# Mutational analysis of a minibinder against a SnoaL-like domain-containing protein

The target was a SnoaL-like domain-containing protein.

Target sequence: MTRPDLRQRTRAYYHAIDGDDYDQLASLLAPSFVHDRPDQTIEGRDRFVQFMREERPQTDTTHPLDGLYCRQKDSAGESTDGDDTTTAEVVARGRLLDTDGECIVGFVDVFTFAGDDIERIETYTR

Starting minibinder: MEFKSFREYLKLLENAKDAEEFIAIFEELEKHVPVPPLTEEEKKKVKKDKSYYVRVIRSLKAQAVG

In silico complex, binder last:
């Protein structure tokens, strides 16, 4: 059958952030969510959502994506019947824009999903 | 008494001539946005090694991206 539309869930993540919809943001994340960033690692969904609400230098920004790439861990060479969770990875490449549409920073986020929930993001900036 | 955007502060930090100017710009940014202040250890690193400016700037950018 078809796999979950993880690309759409990834777009929903940025849409929630850009729209200041922190309830939706929380609903996309696993409770044990981890965000690895150049400056720190943020552990836990509730702490991450608080960070996004209260600690960003500027929140009236947008995250337009320039590329969105999905890699599902395939079962080629699968040998066991007990594999509960296949890892899925989405890479989002984009830019953070200010209210004038000027680029503040370019980024790549690597999303790791457990089922439909975002379990980890690793953020790279340029 | 002119307000600067976060992007403008990033440009000022990128173009700072020396550590004293870099720290002064960062401390002004701290007054306007919720960023962690530079620790004394970080200030020492900024004074020792100009390449550390890049790390600080990248950290600010990452914080803005989320």
């Amino acid at each position: 059958m078809t796999r979950p539309d993880l690309r759409q869930r990834t777009r929903a993540y940025y849409h929630a952030i850009d729209g200041d919809d922190y309830d939706q943001l929380a609903s996309l994340l696993a409770p044990s969510f981890v965000h690895d960033r150049p400056d720190q690692t943020i552990e836990g969904r509730d702490r991450f959502v608080q960070f996004m609400r209260e600690e960003r230098p500027q929140t009236d920004t947008t995250h337009p994506l320039d590329g969105l790439y999905c890699r599902q861990k395939d079962s080629a060479g699968e040998s066991t019947d007990g594999d509960d969770t296949t890892t899925a990875e989405v890479v989002a490449r984009g830019r953070l824009l200010d209210t004038d549409g000027e680029c503040i920073v370019g980024f790549v986020d690597v999303f790791t999903f457990a089922g439909d929930d975002i379990e980890r993001i690793e953020t790279y900036t340029r | 008494m002119e307000f600067k955007s976060f992007r403008e502060y990033l440009k000022l930090l990128e173009n700072a001539k020396d550590a004293e100017e870099f720290i002064a710009i960062f401390e002004e940014l701290e007054k306007h946005v919720p960023v962690p202040p530079l620790t004394e250890e970080e200030k020492k690193k900024v004074k020792k090694d100009k390449s550390y400016y890049v790390r600080v700037i990248r950290s600010l950018k990452a914080q803005a991206v989320g």

All structures and changes in binding reported here were computed, not measured.

## 1. V33→L + A64→Y + G66→L

Binder residues V33 (loop) and A64 (helix 4) rested against target P57, while the terminal G66 hydrogen-bonded through its backbone to target H35. The predicted call was far worse binding. No reliable complex emerged, and the responsible mutation could not be identified. The starting design remained the running best.

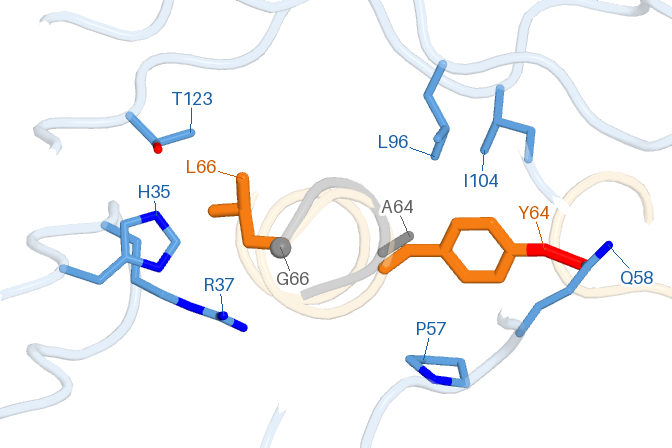
G66→L and A64→Y near target H35, R37 and P57, with old side chains gray, new ones orange and target residues blue. These views use one predicted model apiece and draw its polar contacts as dashes; the text goes by what most predictions agree on, which may be fewer bonds.

## 2. L10→V + K61→V + Q63→K

Binder L10 (helix 1) grazed target I104. In helix 4, K61 met target V105, and Q63 touched target F51 and P57 and hydrogen-bonded to the E55 backbone. In prediction, the mutant looked like a wash and was not retained. K63 formed a salt bridge with target D39, but the F51 and E55 contacts and G66's hydrogen bond disappeared, so gains and losses may have cancelled.

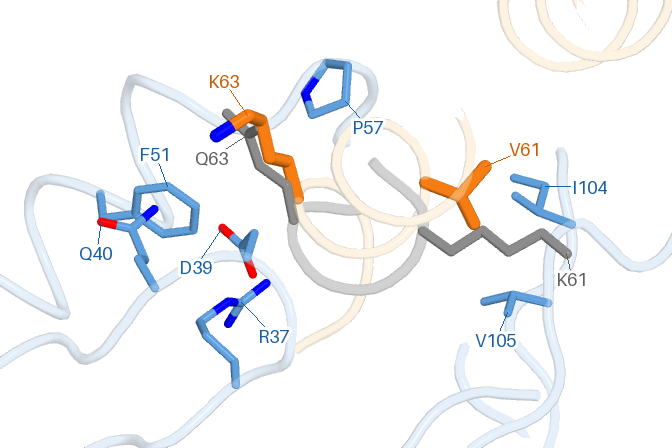
Q63→K and K61→V beside target D39, F51, P57 and V105.

## 3. V46→L + V65→L

Binder V46 (helix 3) had no lasting partner; V65, in the tail, lay against target L96, V105 and F107 and hydrogen-bonded to H63. The variant was predicted to outperform the running best and replaced it. L65 kept the hydrophobic contacts, while its backbone bond moved to target R37. Leucine plausibly filled this patch better, although an indirect contribution from L46 remained possible.

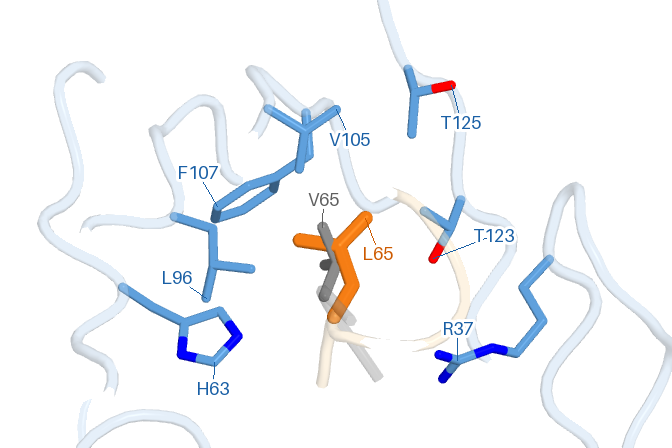
V65→L among target R37, L96, V105 and F107.

## 4. F6→Y + V33→P

Binder F6 (helix 1) leaned on target P57 and Q58, and V33 on P57. Predicted binding was greatly weakened relative to the running best. The complex could not be modelled reliably; the added hydroxyl or a proline-stiffened loop may have been responsible.

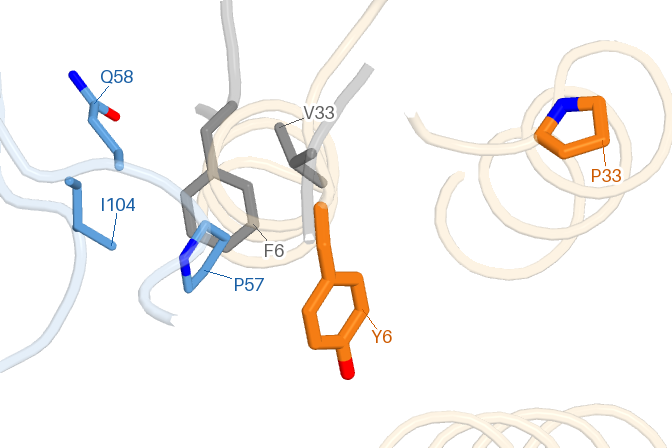
F6→Y and V33→P, overlaid on the earlier design's pose, near target P57, Q58 and I104.

## 5. V35→W + A64→W

Binder V35 (loop) and A64 both touched target P57. The computed verdict was far worse binding. No dependable arrangement was found, perhaps because two tryptophans could not fit around the same proline.

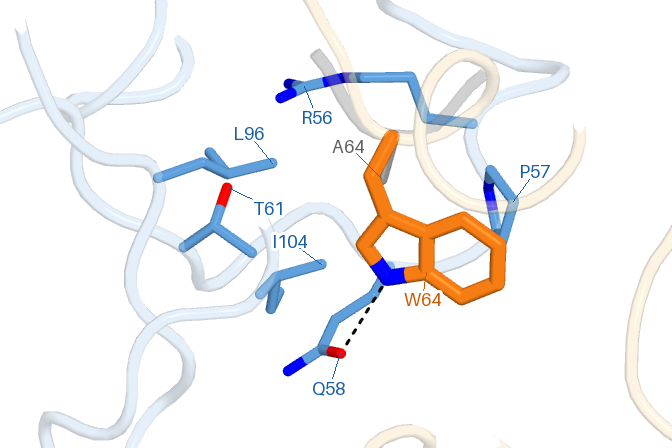
A64→W near target P57, Q58, L96 and I104.

## 6. L60→K + A62→M + A64→L

In binder helix 4, L60 brushed target P57, A64 rested on it, and A62 met target P38 and D39 and hydrogen-bonded to R37. The modelled mutant looked like a large step backward. Its placement was uncertain, and enlarging both alanines may have crowded the interface.

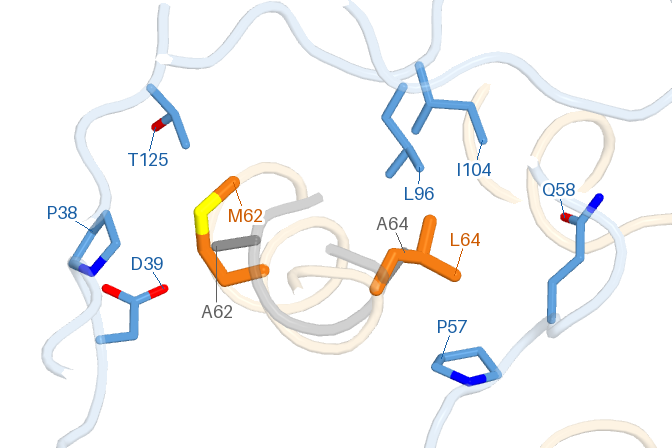
A64→L and A62→M near target P38, D39, P57 and L96.

## 7. R58→K + L65→E + G66→L

Binder R58 (helix 4) skimmed target T125, L65 occupied the target's hydrophobic patch, and G66 now hydrogen-bonded to target Y13 and H63. The running best was predicted to remain by far the better binder. No credible complex formed. A carboxylate would be costly to bury in that patch, though losing the glycine might also have mattered.

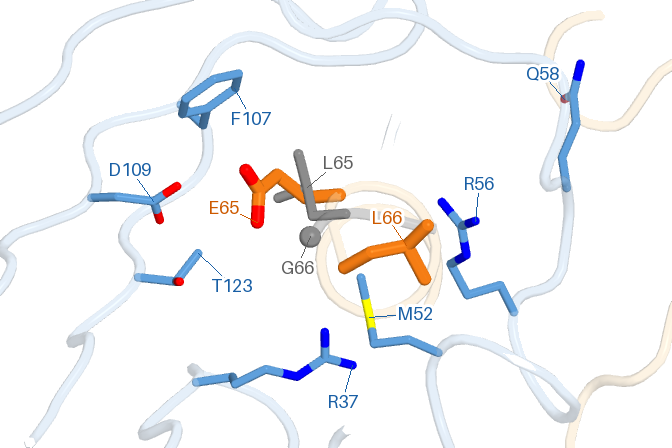
L65→E and G66→L near target R37, M52 and F107.

## 8. F6→H + R7→L + S59→Y

Binder F6 touched target P57 and Q58, its neighbour R7 formed salt bridges with target D98 and D100, and S59 (helix 4) grazed target D39. Computed binding was much weaker than for the running best. H6 kept its partners and Y59 met D39, but L7 could form no salt bridges. Their loss was a plausible cause, despite a new one between binder K11 and target E102.

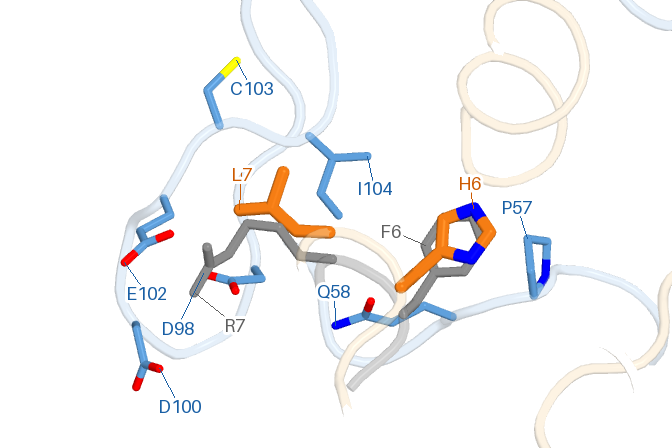
R7→L and F6→H near target P57, Q58, D98, D100 and E102.

## 9. R7→K + P36→I + R58→L

Binder R7 paired with target D98 and D100, P36 (loop) had no regular partner, and R58 skimmed target T125. The predicted call was better binding, and the variant became the running best. K7 bridged target D98, D100 and E102; I36 reached target D39 and Q40; and L58 met target R126, where it may have relieved charge repulsion. Any of these could have contributed.

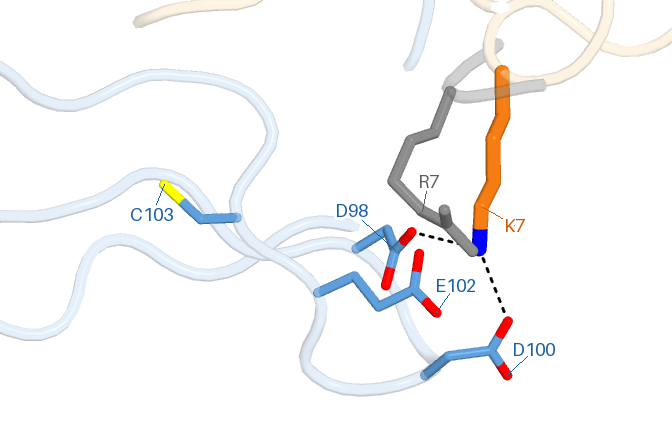
R7→K facing target D98, D100 and E102.

## 10. F26→Y + V33→L

Binder F26 (helix 2) made no persistent contact with the target, while V33 touched target P57. In the model, the mutant looked like a major setback. No trustworthy complex was obtained, which the original contacts did not explain; Y26 might have disturbed the binder's own fold.

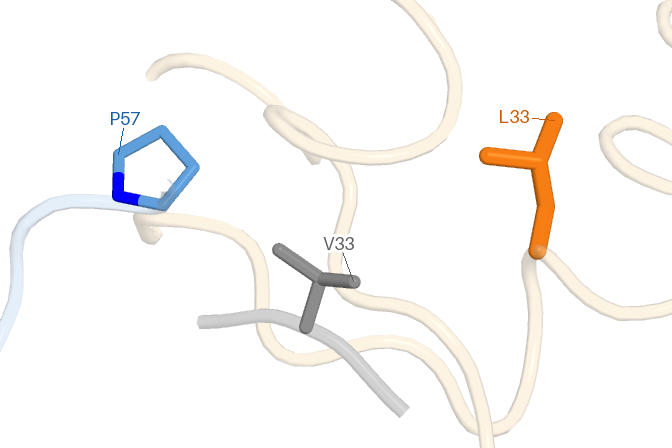
V33→L, overlaid on the earlier design's pose, near target P57.

## 11. K11→R + K47→R

Neither binder lysine, in helices 1 and 3, consistently engaged the target. The variant was predicted roughly to match the running best and was not kept. The arginines likewise found no partner, as expected of charge-preserving exchanges outside the interface.

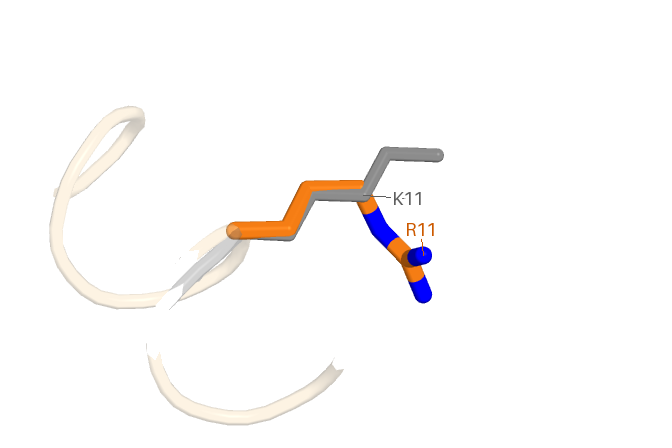
K11→R, with no target residue close enough to be drawn.

## 12. V33→L + R55→V

Binder V33 lay against target P57, whereas R55 (helix 4) had no stable partner on the target. Predicted binding fell sharply relative to the running best. The binder could not be placed reliably. Contacts offered no explanation, although valine's poor helix propensity might have unsettled helix 4.

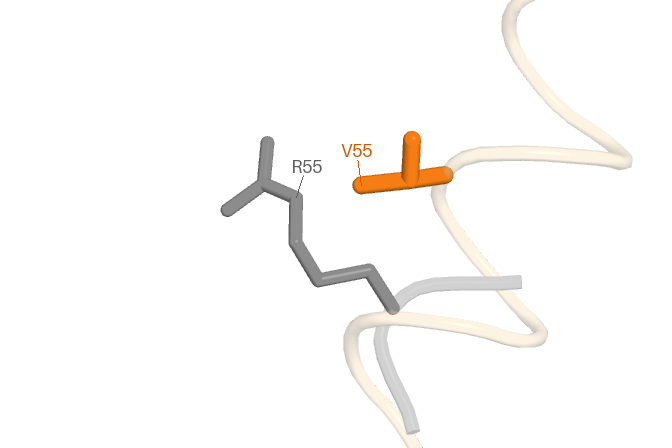
R55→V, overlaid on the earlier design's pose, with no target residue close enough to be drawn.

## 13. P34→N + G66→W

Binder P34 (loop) met target E55 and P57, and G66 hydrogen-bonded to target Y13 and H63. The computed call was far worse binding. As with both earlier replacements of G66, no convincing complex emerged. The terminus probably had little room, though losing the proline could also have loosened the loop.

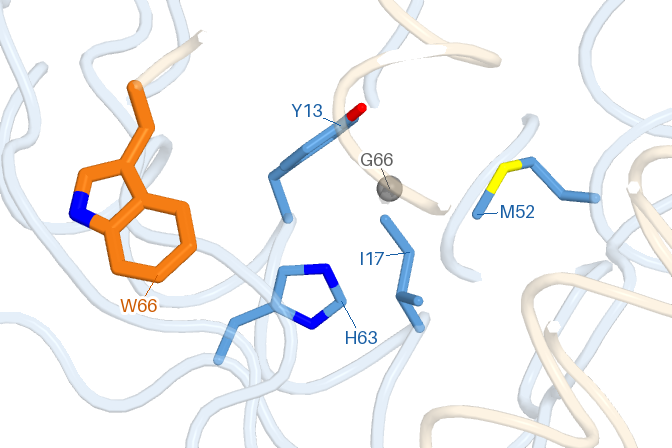
G66→W, overlaid on the earlier design's pose, among target Y13, I17, M52 and H63.

## 14. K7→R + A62→Y

Binder K7 bridged three target carboxylates, and A62 sat against target P38 and D39. The mutant looked like a large step backward in predicted binding. Y62 added contacts with target V105 and T125, including a hydrogen bond to the latter, but binder I36 lost its partners and R7 formed no salt bridge with target E102. Since arginine had served in earlier designs, the bulky tyrosine was the likelier cause.

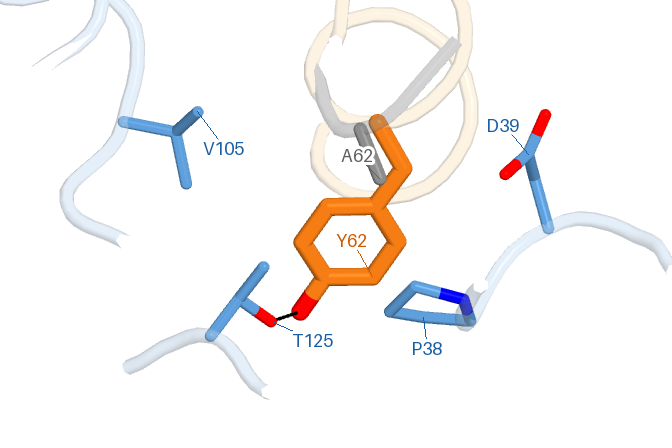
A62→Y beside target P38, D39, V105 and T125.

## 15. F6→M + L60→M + A64→K

Binder F6 and A64 touched target P57, and L60 lightly brushed it. The running best was expected to bind far better than this variant. Its position on the target was unresolved, as with every previous enlargement of A64. This suggested a tight space there, although A64 was never changed alone.

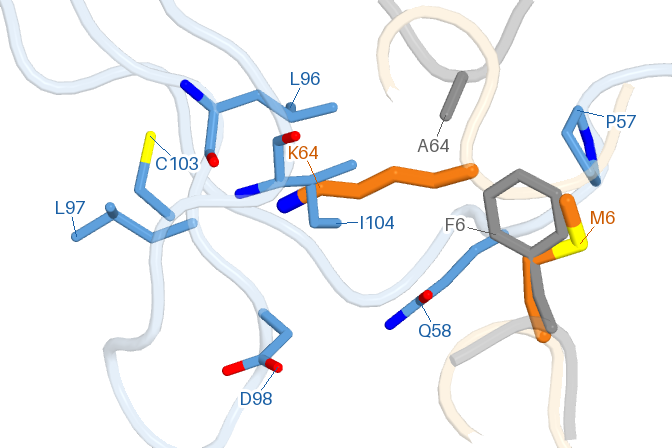
A64→K and F6→M, overlaid on the earlier design's pose, near target P57, Q58, L96 and I104.

## 16. Q63→E + L65→G

Binder Q63 met target D39 and P57, and L65 covered target L96, V105 and F107; both backbones hydrogen-bonded to target R37. Predicted binding was severely weakened relative to the running best. The backbone bonds survived, but G65 left the hydrophobic patch bare. This probably hurt, as might placing E63 beside the acidic D39.

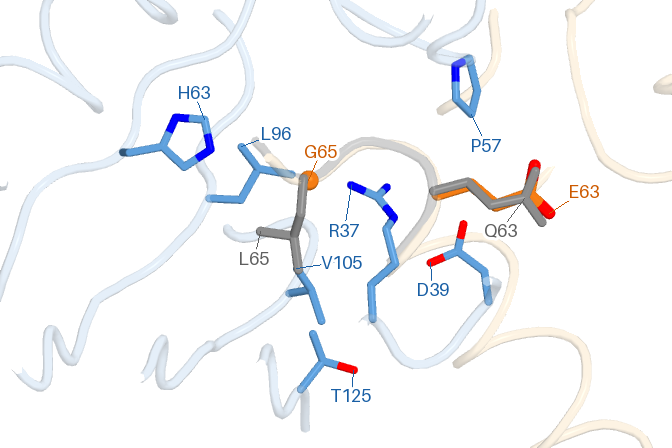
L65→G and Q63→E near target R37, D39, L96 and V105.

## 17. K61→Y + L65→M

Binder K61 lay along target I104 and V105, and L65 against target L96, V105 and F107. The predicted call was worse binding. Y61 kept its partners, whereas M65 touched target H63 and F107 but not L96 or V105, and binder A64 lost target P57. Unbranched methionine seemingly fitted the patch less well.

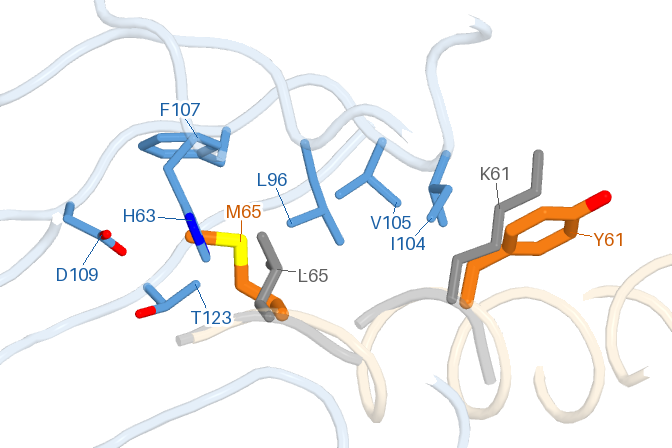
L65→M and K61→Y near target H63, L96, V105 and F107.

## 18. V35→A + Q63→R

Binder V35 touched target P57, and Q63 touched target D39 and P57. In prediction, the mutant looked like a step backward. R63 gained a salt bridge with target E55 and contact with F51, but A35 no longer reached P57 and binder I36 lost target D39. The lost packing may have outweighed the new charge pair.

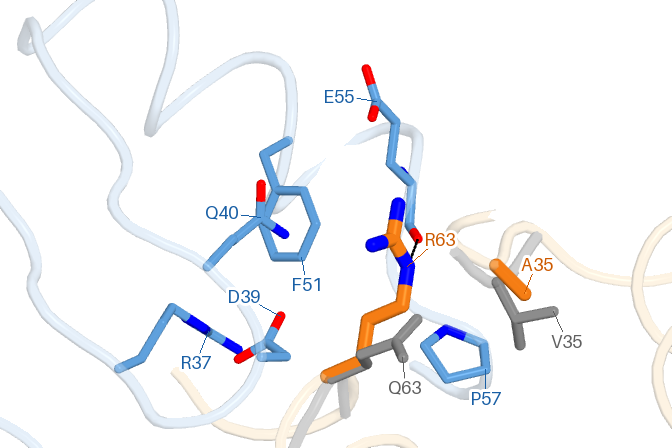
Q63→R and V35→A near target D39, F51, E55 and P57.

## 19. L29→Q + V33→L

Binder L29 (helix 2) had no sustained contact with the target, and V33 rested on target P57. The variant was predicted to outperform the running best and was adopted. Q29 found no partner and L33 only grazed P57, so contacts did not explain the gain. V33→L had appeared in three much poorer variants, suggesting that its effect depended on the accompanying mutations.

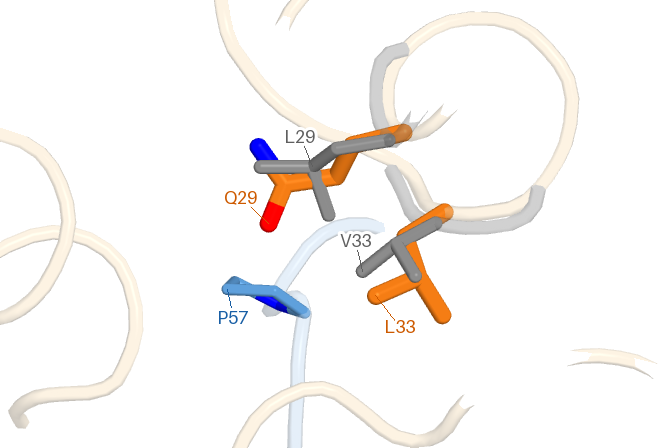
V33→L and L29→Q, shown with target P57.

## The final design and the target's preferences

The best design overall carried R7→K + L29→Q + V33→L + P36→I + V46→L + R58→L + V65→L. It was predicted to bind far better than the starting design, with a confidently modelled interface.

Final sequence: MEFKSFKEYLKLLENAKDAEEFIAIFEEQEKHLPVIPLTEEEKKKLKKDKSYYVRVILSLKAQALG

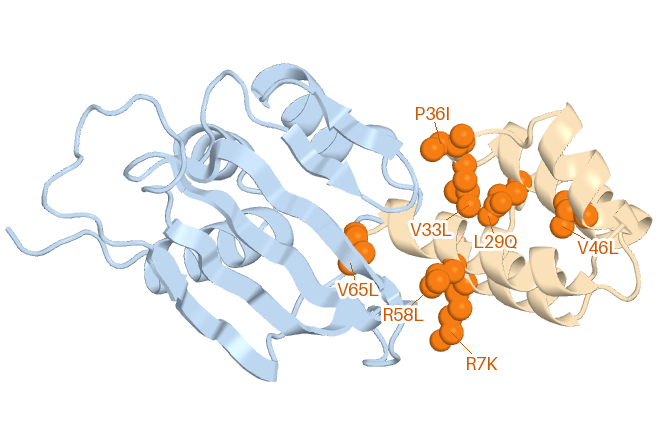
The final complex, with the target pale blue, the binder pale orange and side chains differing from the start as orange spheres.

Because mutations came in groups, preferences at individual positions remained inferences. The predictions favored leucine at binder position 65, against target L96, V105 and F107, and a positive side chain at position 7, facing target D98, D100 and E102. Target P57 was best served by the largely nonpolar cluster of binder F6, P34, V35 and A64, with Q63 alongside. At the margins, binder I36 and L58 supplied contacts with target D39, Q40 and R126.

The predictions also favored small residues at the binder's C-terminal end: alanine at 62 and 64 and glycine at 66, with the backbones of 62, 65 and 66 hydrogen-bonding to target R37, Y13 and H63. They argued against enlarging those small residues, replacing F6, removing the charge at 7, or making position 65 acidic or very small.